Engineer: What stands out on this target's surface, before we discuss any binder?

Analyst: A phenylalanine, sitting on a helix in the middle of the binding site. The target is a PBS lyase HEAT-like repeat protein from Methanoregulaceae, and the binder is a 67-residue minibinder. Every structure and binding change we discuss is a model's prediction, not an observation.

Engineer: Here are the two starting sequences.

Target: MTGHLLGVAEKTSTDIVQSIMELGKKGQPAVDFLLLALKDEDKRIRIAAAHALGEIGDRRSVEPLISMLADRDRDIRFISASALGMIGDPRATEPLASACADENCFVRITAKEALARLSCRH

Starting binder: MTKKEKREKVREFRREYYSGEKNAKEIIKELSEVFGISEETLEEMLKDFGDNIFLLFIFLEQYGANQ

Folding the sequences together gives this model.
């Protein structure tokens, strides 16, 4: 199998998302790859990678995800707020507070929930 | 159903969708039953997410269960 990043060259976008979710189950060993995947040209890969990093909880992803809260794409802003809420790092507090005023309702709702999660952590 | 049970159901439906066991229509029907949201509303939400059902799963798992 040559040239395949995830062994998914012959797979649909659905298979790509599934492969990223499976990689994320490996935890910390997957973080470097997932950080690179945050910059993939395929939006679905970026979204799945952000979610997987949120589930892993590695704090190396916090600053990249904060940057994504300013993305032009509302779906990217939505998933980054979700992932930051899962990680719970207090560095995200002010960026998430700004996202509570986002023009998109899903972003606003997600940012509020993420802040609530951060408030419940020590 | 508790919030935890709803989140677990969403994760189950996500696995079934990505494994190919269920299609989007079947998933929408089951999500409707779990959350009490009409299929029409869920389809509108999916359209708002640009037909990216992954985003719908994430929204419902993390935040819809709190409704």
């Amino acid at each position: 199998m040559t040239g395949h990043l995830l062994g998914v060259a012959e797979k649909t976008s659905t298979d790509i998302v599934q492969s990223i979710m499976e990689l994320g189950k490996k935890g910390q060993p997957a973080v470097d790859f997932l950080l690179l995947a945050l910059k993939d040209e395929d939006k679905r890969i970026r979204i799945a990678a952000a979610h997987a990093l949120g589930e892993i909880g590695d704090r190396r992803s916090v600053e990249p995800l904060i940057s994504m809260l300013a993305d032009r794409d509302r779906d990217i802003r939505f998933i980054s707020a979700s992932a930051l809420g899962m990680i719970g790092d207090p560095r995200a507090t002010e960026p998430l507070a700004s996202a509570c005023a986002d023009e998109n309702c899903f972003v606003r709702i997600t940012a509020k929930e993420a802040l609530a999660r951060l408030s419940c952590r020590h | 159903m508790t919030k935890k049970e709803k989140r677990e159901k969403v994760r189950e439906f996500r696995r079934e969708y990505y494994s190919g066991e269920k299609n989007a229509k079947e998933i929408i029907k089951e999500l409707s039953e779990v959350f009490g949201i009409s299929e029409e509303t869920l389809e509108e939400m999916l359209k708002d997410f640009g037909d990216n059902i992954f985003l719908l799963f994430i929204f419902l798992e993390q935040y819809g269960a709190n409704q």

Analyst: That phenylalanine is the target's Phe78. Phe106, Ile79 and Ile109 add to the greasy surface, while Asp75, Arg74, Glu55 and Glu113 bring charge. A binder has to satisfy both characters. The starting design is our first working design.

Engineer: Round one puts tyrosine in place of Leu55, on the binder's fourth helix. What happens?

Analyst: This edit is predicted to diminish binding greatly, so the working design stays. Leu55 lies against the target's Ile47, Asp75 and Phe78. With Tyr55, the model no longer settles on a reliable placement for the binder. Tyrosine is bulkier and more polar than leucine, which probably suits this spot poorly.

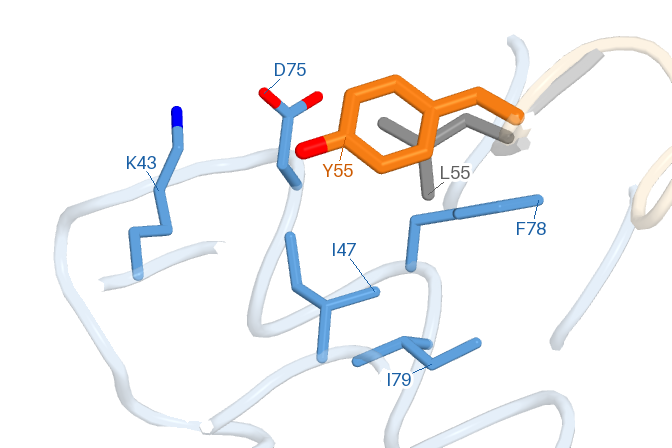
Tyrosine in place of Leu55, near target residues Ile47, Asp75 and Phe78, with the old side chain in gray, the new one in orange and the target's residues in blue. In every panel, a dashed line is a polar contact in that particular model; some don't hold up in repeat predictions, and the text doesn't count them.

Engineer: The next round puts histidine in place of Phe49, at the end of the third helix. Does the interface hold?

Analyst: No, the modelled interface deteriorates badly, and the edit is dropped. Phe49 rests on the target's Phe78 and Phe106, ring near ring. His49 has no trustworthy position in the model. Histidine is also aromatic but far more polar, a likely handicap against two phenylalanines.

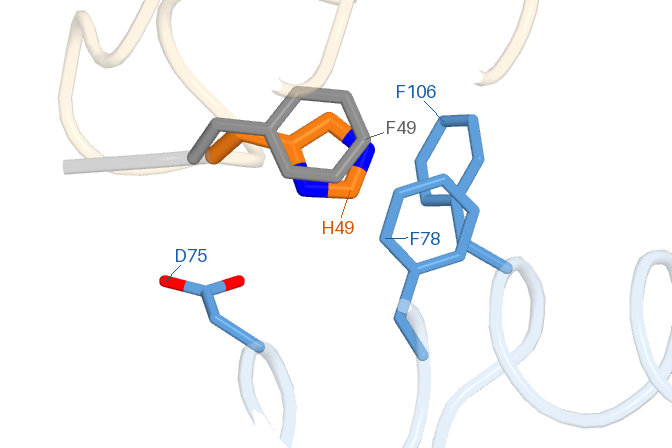
Histidine in place of Phe49, near target residues Phe78 and Phe106.

Engineer: This round has three edits: phenylalanine in place of Tyr18 on the first helix, serine in place of Gly50 in the loop before the fourth helix, and threonine in place of Ile58 on the fourth helix. How do they do together?

Analyst: Predicted affinity increases by a large margin, and all three edits enter the working design. Phe18 still touches the target's Thr14, Val17 and Met21, though it gives up Gln18. Ser50 gains a hydrogen bond to Asp75, where Gly50 had no lasting contact. Thr58 keeps Phe78 and Ile79 but loses His51. The new bond to an acidic residue is a plausible contributor, yet the round can't divide the credit among the three.

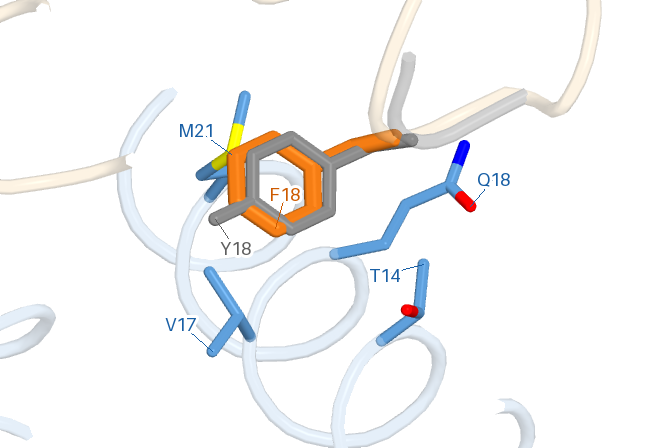
Phenylalanine in place of Tyr18, near target residues Thr14, Val17, Gln18 and Met21.

Engineer: Three more edits go onto that design: histidine in place of Tyr17 on the first helix, serine in place of Phe54 on the fourth, and glutamate in place of Asn66 near the chain's end. What does the model say?

Analyst: Predicted binding is far weaker, so none is carried forward. Position 17 makes only marginal contact either way, with the target's Glu10 before and Thr14 after. Phe54 spans Val17, Met21, Ile47, Ala48 and His51, whereas Ser54 just grazes Val17. Asn66 hydrogen-bonds to Glu113, and Glu66 instead sets a negative charge beside that negative residue. Losing the large greasy side chain and adding the charge clash could both hurt, but their shares can't be separated.

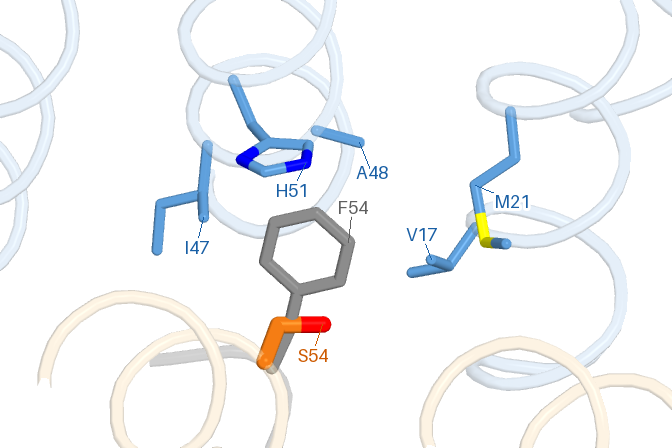
Serine in place of Phe54, near target residues Val17, Met21, Ile47, Ala48 and His51.

Engineer: Now a single edit, threonine in place of Asn23, in the loop after the first helix. Does it matter?

Analyst: Predicted binding is about the same, and the working design is kept. Neither Asn23 nor Thr23 has a lasting contact with the target, which fits the flat result.

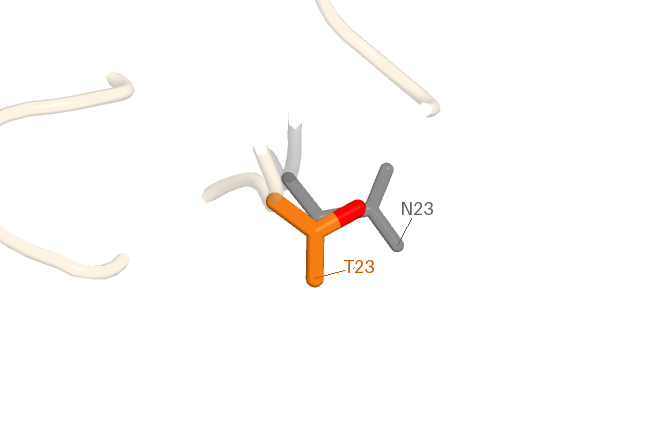
Threonine in place of Asn23, with no target residue close enough to be drawn.

Engineer: The next round changes three fourth-helix residues at once: glutamine in place of Phe54, phenylalanine in place of Leu55, and serine in place of Phe59. How does that come out?

Analyst: It comes out far behind in the prediction, and the edits are discarded. In the working design, Phe54 covers the target's Val17, Met21, Ile47, Ala48 and His51. Leu55 covers Ile47, Asp75, Phe78 and Ile79, and Phe59 meets Phe78, Phe106 and Ile109. None of the replacements has a dependable position. Two of them swap a greasy ring for a polar side chain, a probable cost on this surface, though the round doesn't isolate any one edit.

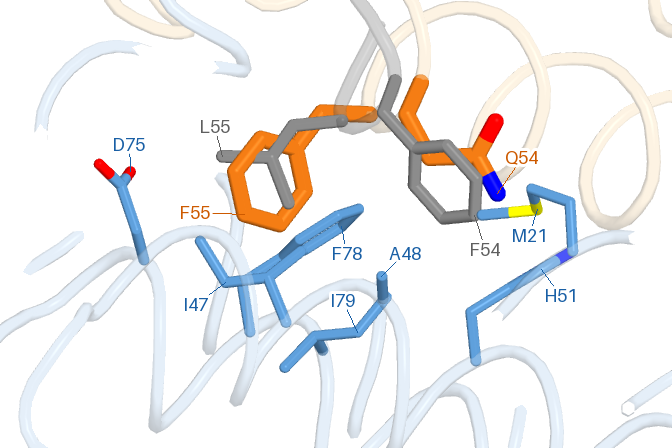
Glutamine in place of Phe54 and phenylalanine in place of Leu55, near target residues Met21, Ile47, Ala48, His51, Asp75, Phe78 and Ile79.

Engineer: Here is leucine in place of Phe18, alone, on the first helix. Is a smaller greasy residue enough?

Analyst: Not by this prediction: binding is plainly weaker, and Phe18 stays. Phe18 touches the target's Thr14, Val17 and Met21, while Leu18 reaches only Val17 and Gln18. Contacts elsewhere go too: the binder's Arg14 leaves Met21, and Phe54 leaves Ile47 and Ala48. Leucine is smaller and lacks the ring, so it may fill this part of the interface less well.

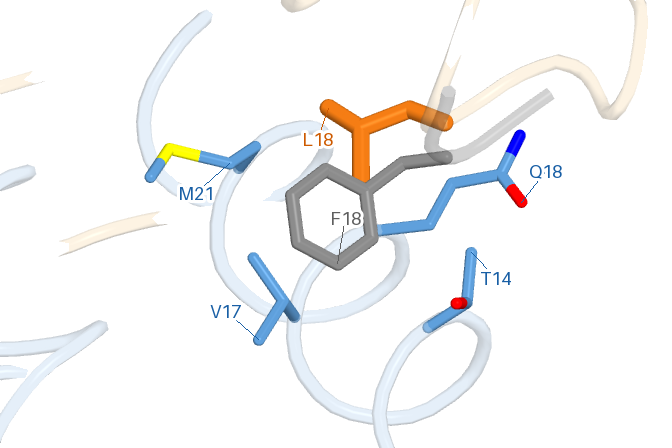
Leucine in place of Phe18, near target residues Thr14, Val17, Gln18 and Met21.

Engineer: This round combines methionine in place of Phe18, isoleucine in place of Phe49, and glutamate in place of Asn66. What is the verdict?

Analyst: The combination is predicted to diminish binding severely, and the working design is unchanged. It removes the ring that meets Thr14, Val17 and Met21, and the one that meets Phe78 and Phe106. It also replaces the Asn66 side chain that bonds to Glu113. The model can't place the new residues with confidence. The loss of two aromatic side chains may be part of the problem, but no edit can be blamed on its own.

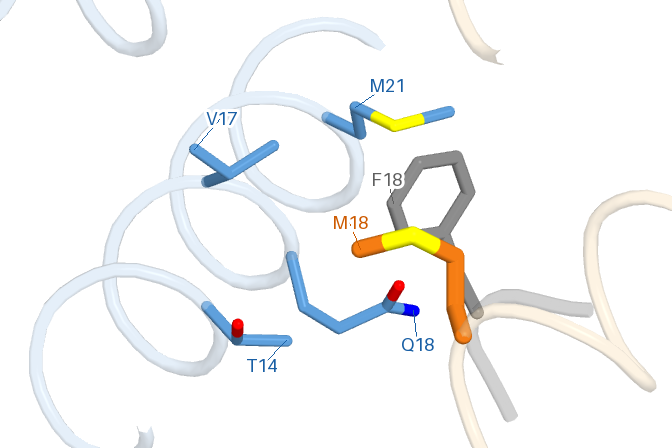
Methionine in place of Phe18, near target residues Thr14, Val17, Gln18 and Met21.

Engineer: Next come proline in place of Ser38, in a loop, glutamate in place of Asp48, on the third helix, and threonine in place of Asn66. Does the trio shift anything?

Analyst: Hardly: the prediction shows no real change, and the working design stands. Position 38 has no steady contact before or after. Glu48 keeps the backbone hydrogen bond to the target's Arg74 and the contact with Phe106, and adds a salt bridge to Arg74. Thr66 keeps the bond to Glu113 but packs less closely, while Thr58 picks up His51. These apparent gains bring no predicted benefit, and the contacts don't say why.

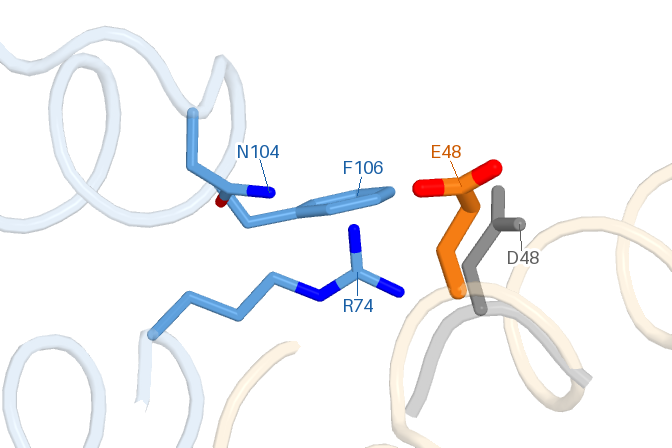
Glutamate in place of Asp48, near target residues Arg74, Asn104 and Phe106.

Engineer: Consider tryptophan in place of Phe18, asparagine in place of Asp48, and methionine in place of Ser50. Where does that leave the design?

Analyst: Far behind in the prediction, so all three are rejected. Phe18 had its contacts with Thr14, Val17 and Met21; Asp48 had its backbone bond to Arg74 and its contact with Phe106; Ser50 had its hydrogen bond to Asp75. No reliable arrangement replaces them. Methionine can't make the hydrogen bond that serine's hydroxyl offers, which may contribute, but the three effects are tangled together.

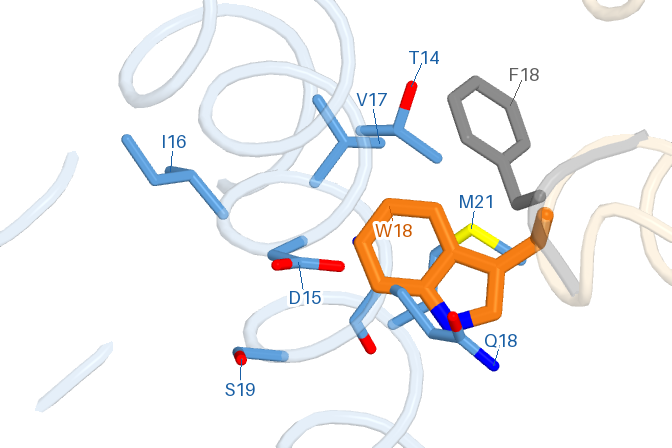
Tryptophan in place of Phe18, with the variant laid onto the earlier design's pose, near target residues Thr14, Val17, Gln18 and Met21.

Engineer: Then a lone edit, glutamine in place of Tyr63, toward the end of the fourth helix. What does it do?

Analyst: The modelled interface improves, and Gln63 joins the working design. Tyr63 has no lasting contact in the design being edited, but Gln63 hydrogen-bonds to the target's Glu113. Phe18 also regains Gln18. A polar, uncharged side chain suits an acidic neighbor, which probably helps.

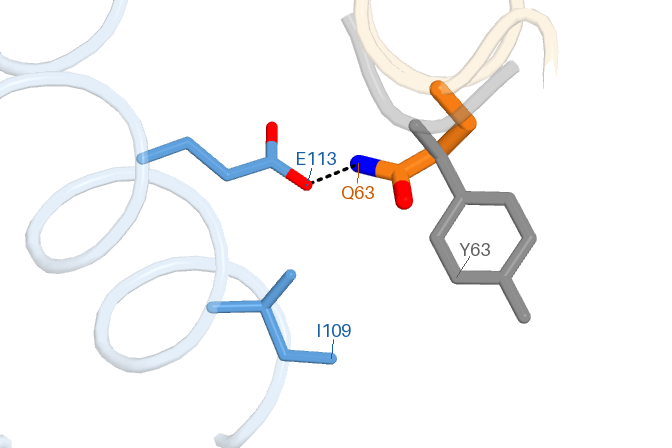
Glutamine in place of Tyr63, near target residues Ile109 and Glu113.

Engineer: With Gln63 in place, the next round has glutamine in place of Glu16, methionine in place of Leu60, and alanine in place of Asn66. Any movement?

Analyst: Predicted affinity is essentially level, so the working design remains. Positions 16 and 60 make no steady contact in either version. Asn66 has none now either, and Ala66 only brushes Glu113. With so little contact at stake, a neutral result is unsurprising.

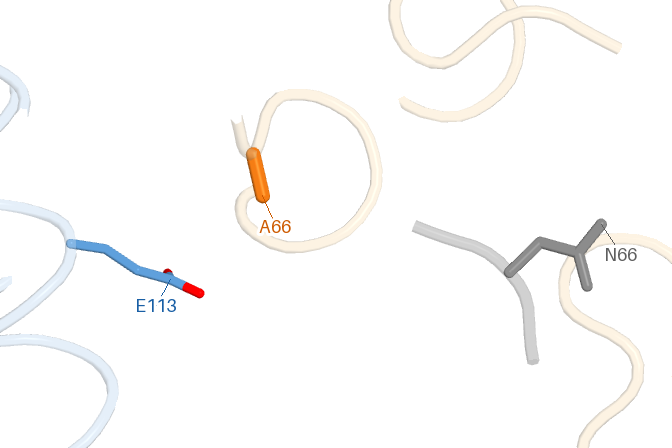
Alanine in place of Asn66, with the old binder laid onto the new pose, near target residue Glu113.

Engineer: What about serine in place of Thr2, near the start of the chain?

Analyst: It leaves predicted binding where it was, and it isn't adopted. Neither side chain holds a contact with the target, so the edit appears to fall outside the interface.

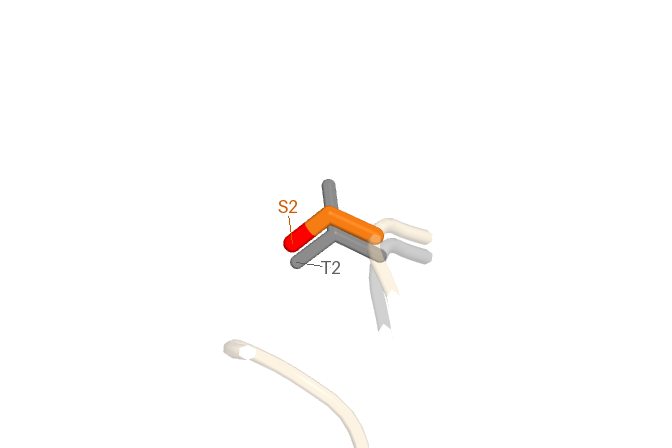
Serine in place of Thr2, with no target residue close enough to be drawn.

Engineer: Back on the fourth helix, this round puts glycine in place of Leu55. Can the design spare that side chain?

Analyst: The prediction says no: binding is far weaker, and Leu55 stays. Leu55 touches Ile47, Asp75, Phe78 and Ile79, and with Gly55 the model gives no dependable pose. Glycine has no side chain to cover that greasy patch, the likely reason for the loss.

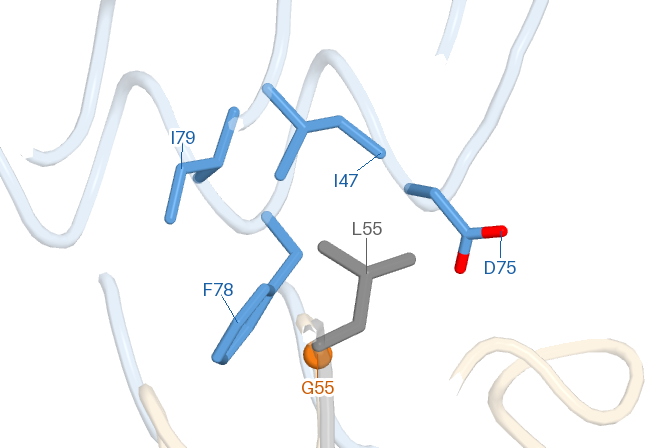
Glycine in place of Leu55, near target residues Ile47, Asp75, Phe78 and Ile79.

Engineer: And isoleucine in place of Ser50, on its own?

Analyst: Predicted affinity decreases sharply, so Ser50 is retained. Ser50 hydrogen-bonds to the target's Asp75. Ile50 is bulkier and can't form that bond, and the model finds no convincing placement for it. An oily side chain beside an acid is probably a poor match.

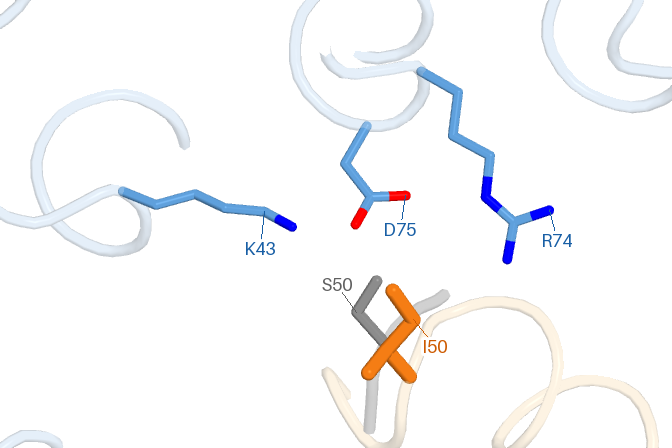
Isoleucine in place of Ser50, near target residues Lys43, Arg74 and Asp75.

Engineer: Now tyrosine in place of Phe59, on the fourth helix. Does the added hydroxyl matter?

Analyst: Little changes in the prediction, and Phe59 is kept. Tyr59 still meets Phe78 and Phe106 but gives up Ile109. Keeping an aromatic ring against the two phenylalanines may be what preserves binding.

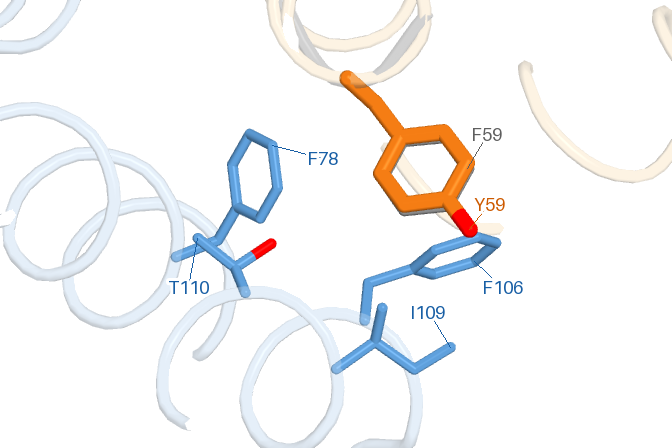
Tyrosine in place of Phe59, near target residues Phe78, Phe106, Ile109 and Thr110.

Engineer: Which design finishes on top?

Analyst: The one that gained Gln63. It differs from the start by Phe18, Ser50, Thr58 and Gln63, and its predicted binding is far stronger than the starting design's.

Final binder: MTKKEKREKVREFRREYFSGEKNAKEIIKELSEVFGISEETLEEMLKDFSDNIFLLFTFLEQQGANQ

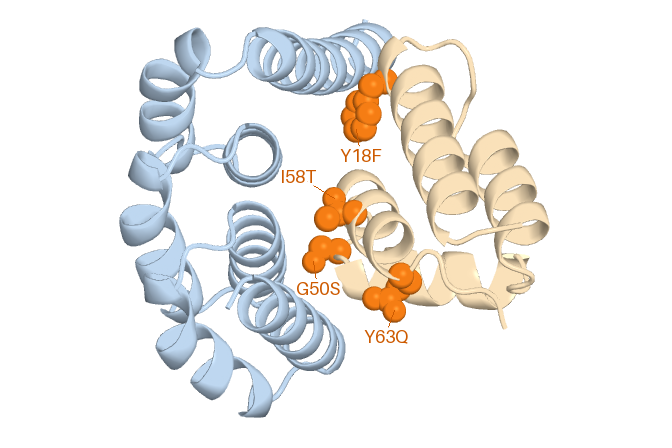
The whole final complex, with the target in pale blue, the binder in pale orange and the side chains that differ from the start as orange spheres.

Engineer: So what does this target want from a binder?

Analyst: The predictions favor a greasy core with polar contacts around it. Phe49 should stay aromatic and nonpolar against Phe78 and Phe106, since histidine alone fails there. Leu55 needs its medium-sized greasy side chain: tyrosine and glycine each fail alone. At position 18, phenylalanine is favored over leucine; methionine and tryptophan appear only in failing combinations. Phe54 looks important for its broad contacts, but its replacements were never tested alone. Position 59 accepts phenylalanine or tyrosine.

Engineer: And the polar positions?

Analyst: Position 50 favors a small side chain that can hydrogen-bond to Asp75, and isoleucine should be avoided. Gln63 suits Glu113. Near that same acid, glutamate at position 66 is a doubtful choice, though it was only seen in failing combinations. Asp48 offers its backbone to Arg74, and glutamate there seems tolerated. Edits at positions 2 and 23, away from the target, are predicted to matter little.